# Side-chain substitutions in a minibinder against a VOC family protein

A tryptophan in a short helix near the C-terminus is the most distinctive residue of this site, on a VOC family protein from the Terrabacteria group. Beside it lie loops bearing acidic residues and strands that present aromatic and aliphatic side chains. All structures and effects on binding described here are computed, not measured.

Target sequence: MTIVHGVVFDCADAAALAAFWKDALGWEYRTRRPEEGWVSLQPPGGPAAGFISFGAVPEGKVVKNRVHLDIRPSEGVAWEEERARLEALGATTLQHFEDAHDIMADPEGNEFCLLNPRWY

Starting 68-residue minibinder: QSPREELIDYIKRVRDYFLKNGAEDLVAEFLPKARQALAEGTEEARKQVKQLGFDMIHGWVHDAYYNQ

This is the structural model for those sequences.
Amino acid sequence: MTIVHGVVFDCADAAALAAFWKDALGWEYRTRRPEEGWVSLQPPGGPAAGFISFGAVPEGKVVKNRVHLDIRPSEGVAWEEERARLEALGATTLQHFEDAHDIMADPEGNEFCLLNPRWY
Amino acid sequence: QSPREELIDYIKRVRDYFLKNGAEDLVAEFLPKARQALAEGTEEARKQVKQLGFDMIHGWVHDAYYNQ
Repeated sequence: MTIVHGVVFDCADAAALAAFWKDALGWEYRTRRPEEGWVSLQPPGGPAAGFISFGAVPEGKVVKNRVHLDIRPSEGVAWEEERARLEALGATTLQHFEDAHDIMADPEGNEFCLLNPRWY
Repeated sequence: QSPREELIDYIKRVRDYFLKNGAEDLVAEFLPKARQALAEGTEEARKQVKQLGFDMIHGWVHDAYYNQ
């Protein structure tokens, strides 16, 4: 059996992109080696797995990603409020599907979905 | 509001969303399963239909953005 240890984002600026996701998720730093182009995040309370890491690479993004995160507002946070908060942190709304979900991008253009609580 | 009434409201929201967006094939897929869950009346059946409704809405958004 295998265990998902985490997800790695190849990116241009590991420190800046990790800072965005840290604030978006309310997570904490696990490892910070920005001079080596490596930053890792973990959920609050330090679980043994489920990390998100950022590794600097020379290649830029040229096509849509074939993997993306689905994220959702915390309990009690309105969908519109969370969209605005993420935009203030540096995200972009790529398409708003009225009453369904948002397709968004992080500061480096990585697509993700902001799910609408009305459906769950 | 009772769990049954909440489920009926949810089913109507999924149906109405797909009708509004011209996805009649998805309505035809969803409604029979939703009716079966209402007839069964268990908490497990309600959870399964809500999971299906979520997955079908999410899949529709994905298709609408990435494939069209």

Initially, the binder's helix 1 lies against that tryptophan, W119, through Y10, R13, V14 and Y17. Its helix 3 runs from W119 across the target's H101, F97 and I103. Each trial modifies the best design so far, called the reference, and is compared with it. All substitutions are in the binder.

## Trial 1: V61→D + Y65→V

V61→D + Y65→V comes out far behind in the prediction, with no reliable bound arrangement. In the reference, both helix 3 residues cover the target's F97 and I103, with V61 also touching H101 and Y65 reaching L94 and Q95. Burying a carboxylate there while removing a ring is probably costly, although the two effects cannot be separated.

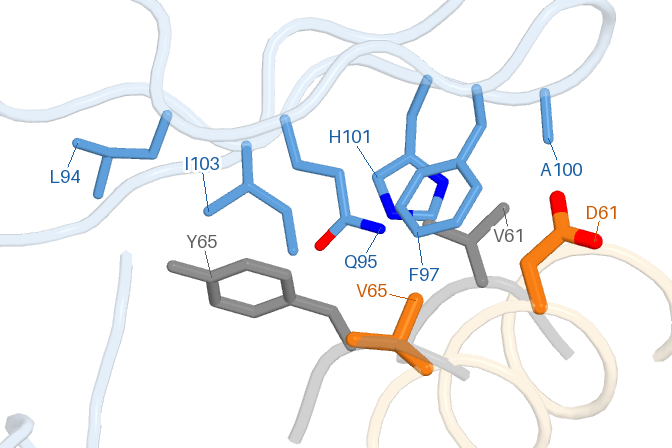
V61→D and Y65→V near the target's F97, H101 and I103, with old side chains gray, new ones orange and target residues blue. Only one of the repeated predictions is pictured each time, with dashes for its possible hydrogen bonds; the description keeps to bonds found in a majority of the models.

## Trial 2: V14→A + Y66→T

V14→A + Y66→T gives a better predicted binder, which becomes the reference. Alanine in helix 1 still touches the target's W119, whereas threonine in helix 3 only grazes K64, on which the tyrosine rested. Elsewhere, binder K20 gains a salt bridge to target D99, and binder Q68 a hydrogen bond to target Q95. Smaller side chains may let the helices settle more favorably.

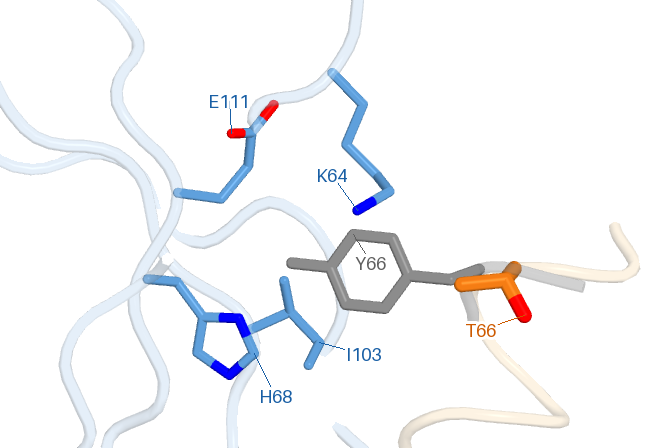
Y66→T beside the target's K64 and H68.

## Trial 3: W60→I + Q68→L

With W60→I + Q68→L, predicted affinity decreases, and the reference stands. W60 in helix 3 lies against the target's F97, but isoleucine finds no consistent partner. Leucine in the binder's tail still touches target Q95 but cannot form the glutamine's hydrogen bond. Either loss could outweigh a new contact between binder Y65 and target K64.

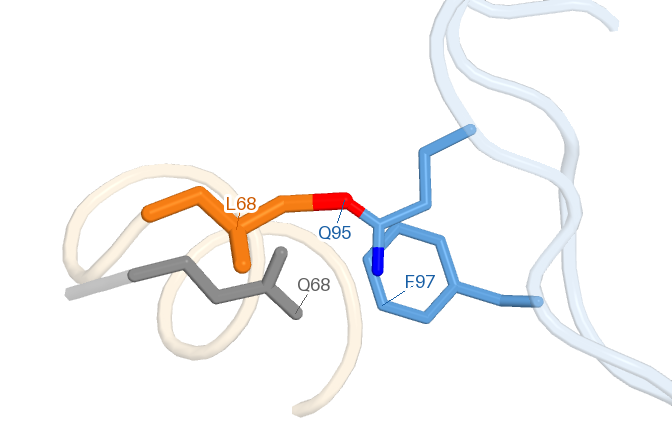
Q68→L near the target's Q95 and F97.

## Trial 4: R13→D + Y65→N

R13→D + Y65→N underperforms severely in silico and is discarded. R13 donates a hydrogen bond to the backbone of target R118, despite their like charges; aspartate forms a salt bridge with R118 instead. Asparagine at 65, however, keeps F97 while losing Q95 and I103, and the binder's W60 and A64 also leave F97. Reduced coverage of the strands plausibly outweighs the charge pairing.

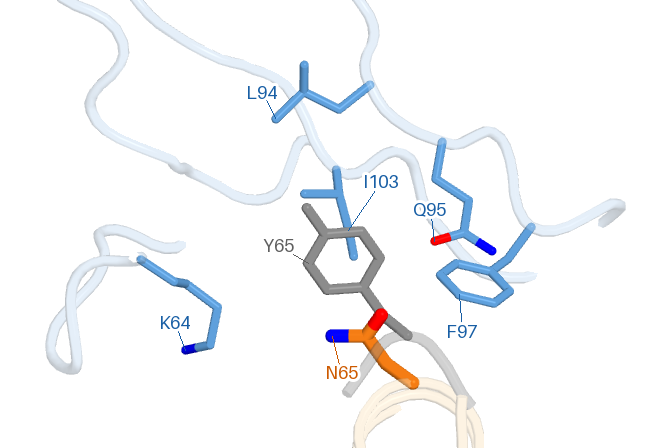
Y65→N facing the target's Q95, F97 and I103.

## Trial 5: Y10→E + Y65→M

Y10→E + Y65→M is a much poorer predicted binder, without a dependable pose, and is dropped. In the reference, Y10 rests on the target's W119 and hydrogen-bonds to its backbone, while Y65 covers Q95, F97 and I103. Charged glutamate and flexible methionine probably substitute poorly for these flat rings, though their separate contributions are unknown.

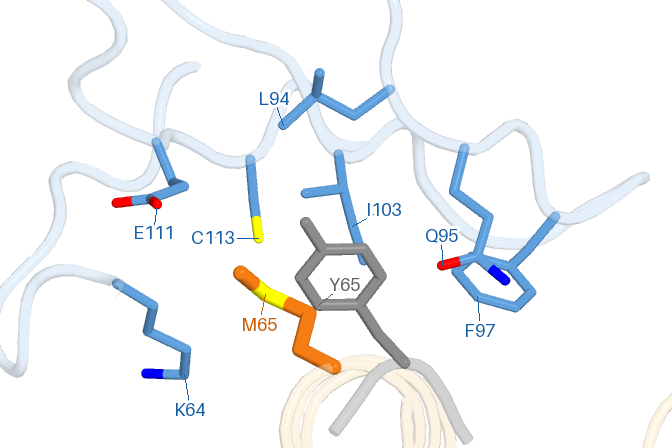
Y65→M near the target's Q95, F97 and I103.

## Trial 6: A14→F + V61→W

A14→F + V61→W is predicted to diminish binding sharply and is not retained. Phenylalanine scarcely meets the target's W119, which alanine contacts. Tryptophan at 61 leaves F97 and lies against A100, H101 and W119. The whole binder shifts and its K20 loses the salt bridge to target D99, suggesting too much bulk at one or both positions.

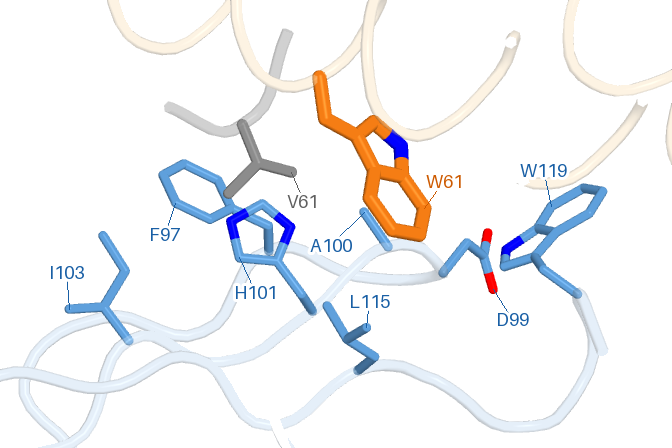
V61→W among the target's F97, A100, H101 and W119.

## Trial 7: Y17→F + H62→M

Predicted affinity increases with Y17→F + H62→M, and both enter the reference. Phenylalanine in helix 1 keeps the tyrosine's contacts with target D99, A100 and W119, so the hydroxyl appears dispensable. Methionine in helix 3 packs against target H68, which the histidine only brushed, and binder H58 fits more closely against target D70. The added packing may explain the gain, but neither substitution is tested alone.

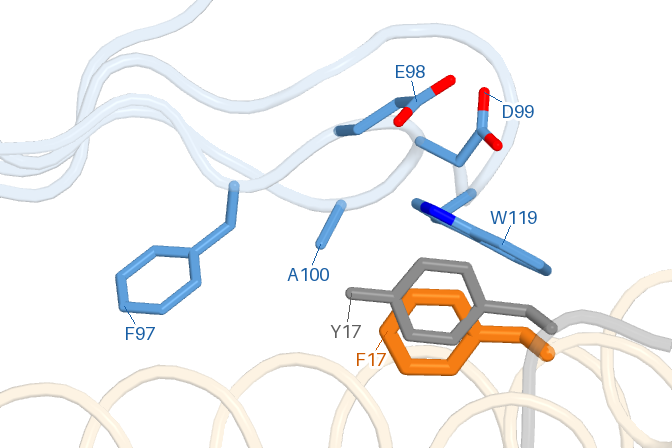
Y17→F beside the target's D99, A100 and W119.

## Trial 8: Y10→F + T66→V

Y10→F + T66→V leaves predicted binding essentially unchanged, so the reference stays. Phenylalanine keeps the contact with target W119 but gives up the hydrogen bond to its backbone. Valine touches target K64, as threonine does in this reference. Unless the effects cancel, the ring at position 10 matters more than its hydroxyl.

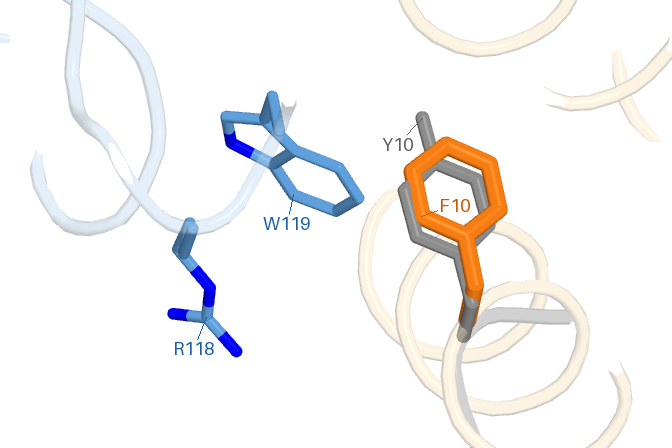
Y10→F next to the target's R118 and W119.

## Trial 9: F17→R + Y65→W

F17→R + Y65→W comes out behind in the prediction and is set aside. Arginine gains a hydrogen bond to the backbone of target D99 but loses the phenylalanine's contact with W119. Tryptophan keeps the tyrosine's partners and extends to the target's K64 and E111. That wider reach may not compensate for uncovering part of W119.

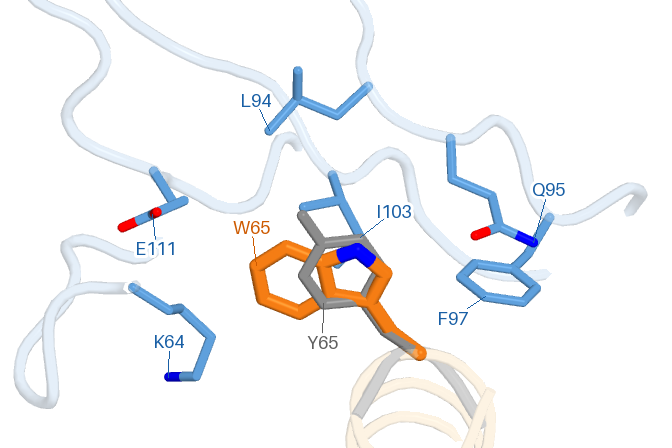
Y65→W near the target's K64, F97, I103 and E111.

## Trial 10: F54→L + I57→V

F54→L + I57→V outperforms the reference in silico and replaces it. Both residues in helix 3 become smaller while remaining nonpolar. Leucine keeps the contacts with target L115, W119 and Y120, and valine adds H101 to A100 and W119. Binder H58 also reaches target C113, and binder R13 rests on target R118, consistent with a closer approach.

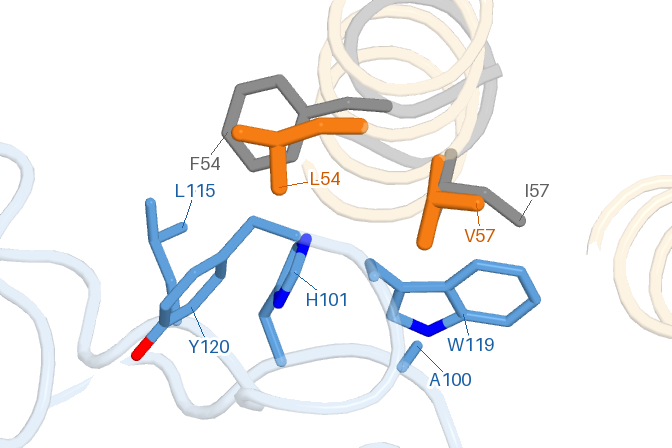
F54→L and I57→V near the target's A100, H101, L115, W119 and Y120.

## Trial 11: R13→F

R13→F is predicted to boost binding and is carried forward. Arginine's hydrogen bond to the backbone of target R118 disappears, but so does the pairing of like charges, and the ring spans D99, R118 and W119. The binder's D9 gains a backbone hydrogen bond to R118 and its F18 reaches W119, while its L54 leaves W119 and its H58 leaves target C113. Broader packing and relief of repulsion may both contribute.

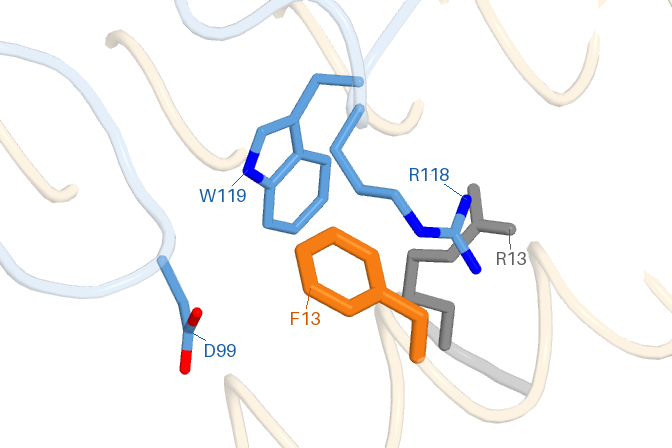
R13→F beside the target's D99, R118 and W119.

## Trial 12: F13→E

F13→E yields a poorer predicted binder, so phenylalanine remains. Glutamate forms a salt bridge with target R118 and touches W119, but loses D99. The contacts gained by binder D9 and F18 disappear, although those of L54 and H58 return. Complementary charge seems to be worth less here than the ring.

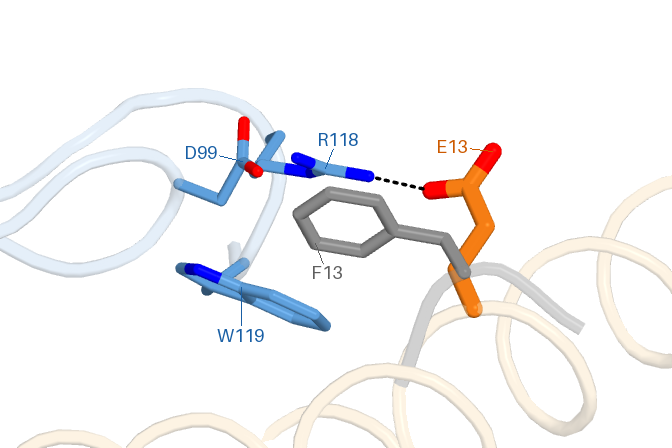
F13→E near the target's D99, R118 and W119.

## Trial 13: F13→L

Predicted affinity falls with F13→L, which is not kept. Leucine lies against target R118 and W119 but misses D99. Again, binder D9 and F18 lose their contacts while L54 and H58 regain theirs, and binder W60 leaves target A100. Nonpolar character alone apparently cannot match phenylalanine.

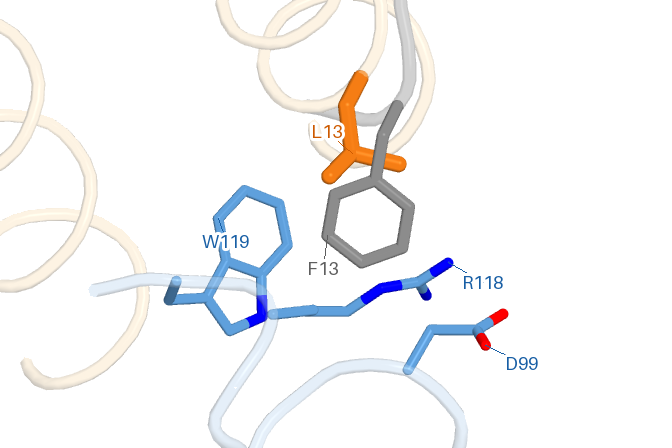
F13→L facing the target's D99, R118 and W119.

## Trial 14: F13→I

F13→I underperforms in silico, leaving the reference in place. Isoleucine touches target R118 and W119 without reaching D99, and the contacts of binder D9 and F18 are lost as L54 returns to W119. The pattern shared with glutamate and leucine suggests that the ring's length and flat face help position helix 1.

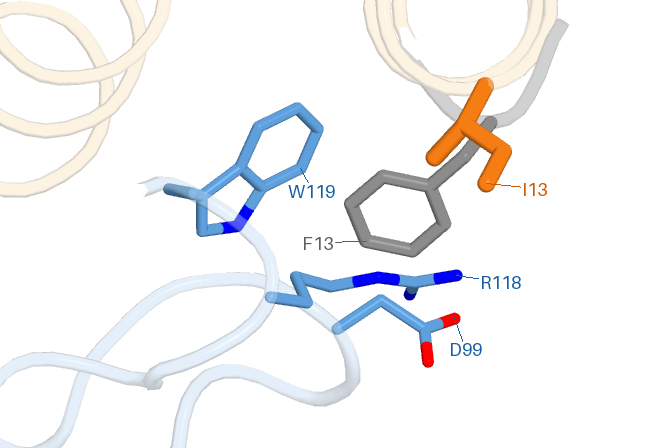
F13→I near the target's D99, R118 and W119.

## Trial 15: H58→Q + M62→Y

H58→Q + M62→Y is predicted to diminish binding and is rejected. Glutamine preserves the hydrogen bond to target D70, but trades the histidine's packing against D70 and H101 for L115. Tyrosine makes no lasting contact, whereas methionine rests on target H68. The hydrogen bond alone seems insufficient to preserve the fit of this stretch of helix 3.

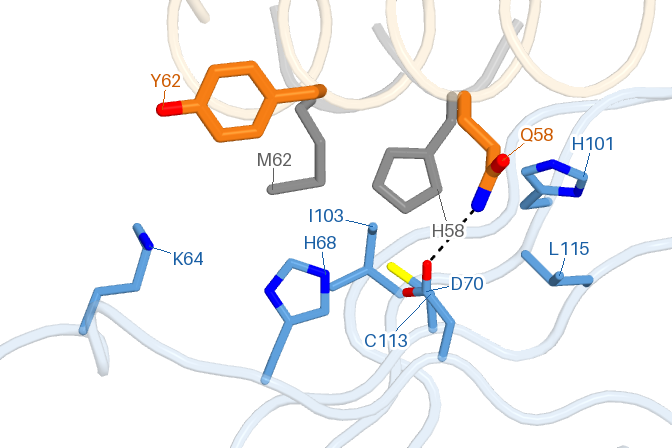
H58→Q and M62→Y near the target's H68, D70, H101 and L115.

## Trial 16: L54→Y + Y65→F

The prediction places L54→Y + Y65→F behind the reference, which is retained. Tyrosine at 54 exchanges the leucine's contact with target Y120 for L115 and a hydrogen bond to D70. Phenylalanine at 65 keeps the existing partners and adds target K64 and L94, while binder W60 loses target A100. These contacts do not clearly explain the decline.

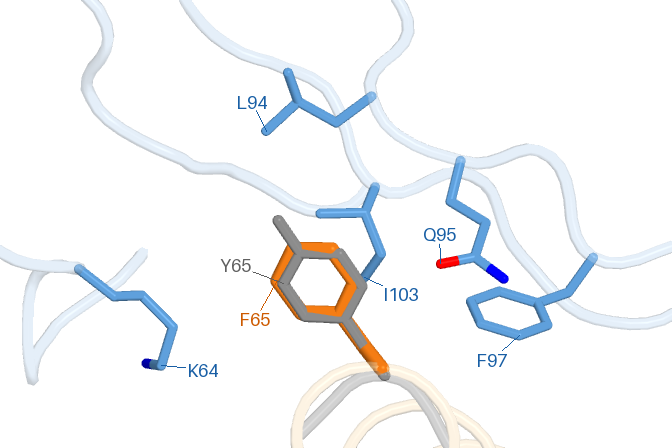
Y65→F near the target's K64, L94, Q95, F97 and I103.

## Trial 17: F13→L + L54→I

With F13→L + L54→I, predicted affinity decreases steeply, and the reference holds. Leucine at 13 keeps only target W119, while isoleucine at 54 touches both W119 and Y120. The binder's D9 and Y10 lose their hydrogen bonds and its F18 leaves W119, although its K20 gains a salt bridge to target E98. Because F13→L alone costs less, the β-branched isoleucine probably adds to the penalty.

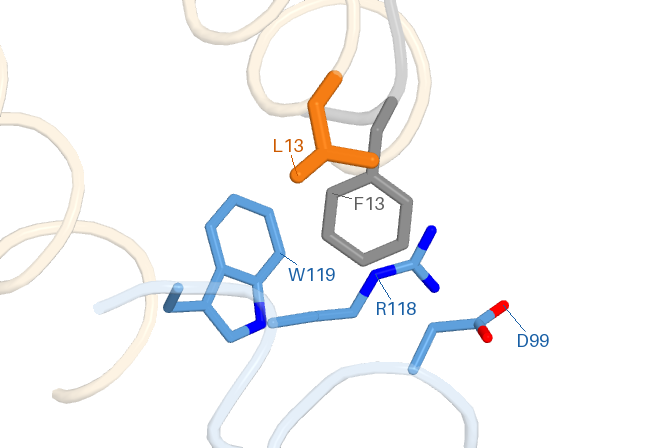
F13→L beside the target's D99, R118 and W119.

## The resulting design

The best design is that of trial 11, combining R13→F + V14→A + Y17→F + F54→L + I57→V + H62→M + Y66→T. It is a far better predicted binder than the starting design, and its interface is modelled with confidence.

Final sequence: QSPREELIDYIKFARDFFLKNGAEDLVAEFLPKARQALAEGTEEARKQVKQLGLDMVHGWVMDAYTNQ

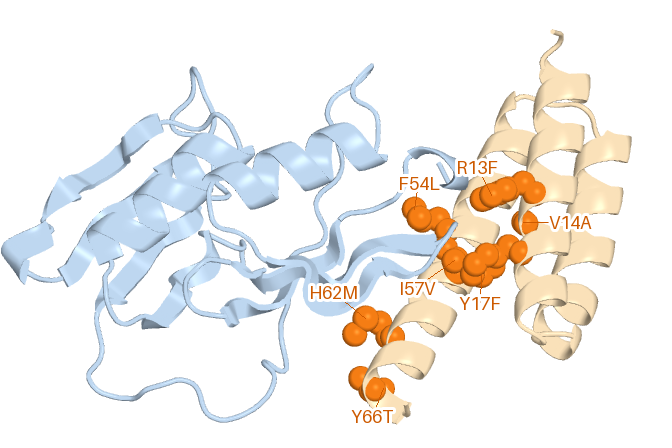
The final complex, with the target pale blue, the binder pale orange and side chains that differ from the start as orange spheres.

## What the target favors in a binder

Around the target's W119, the predictions favor aromatic rings at binder positions 10, 13 and 17, with a small residue at 14 and compact aliphatic ones at 54 and 57. The evidence is firmest at 13, where phenylalanine outperforms arginine, glutamate, leucine and isoleucine in single substitutions. Other preferences rest on paired changes.

Over the target's F97, H101 and I103, the favored arrangement is binder V61 flanked by W60 and Y65. Every variant that replaces Y65 is a poorer predicted binder, though each also carries another substitution. Nearby, binder H58 hydrogen-bonds to target D70, binder M62 packs against target H68, and binder K20 pairs with target D99.

The predictions argue against adding bulk at 14 and 61, placing charge at 61, or exchanging the rings at 10, 13 and 17 for charged side chains, even when a new salt bridge or hydrogen bond results.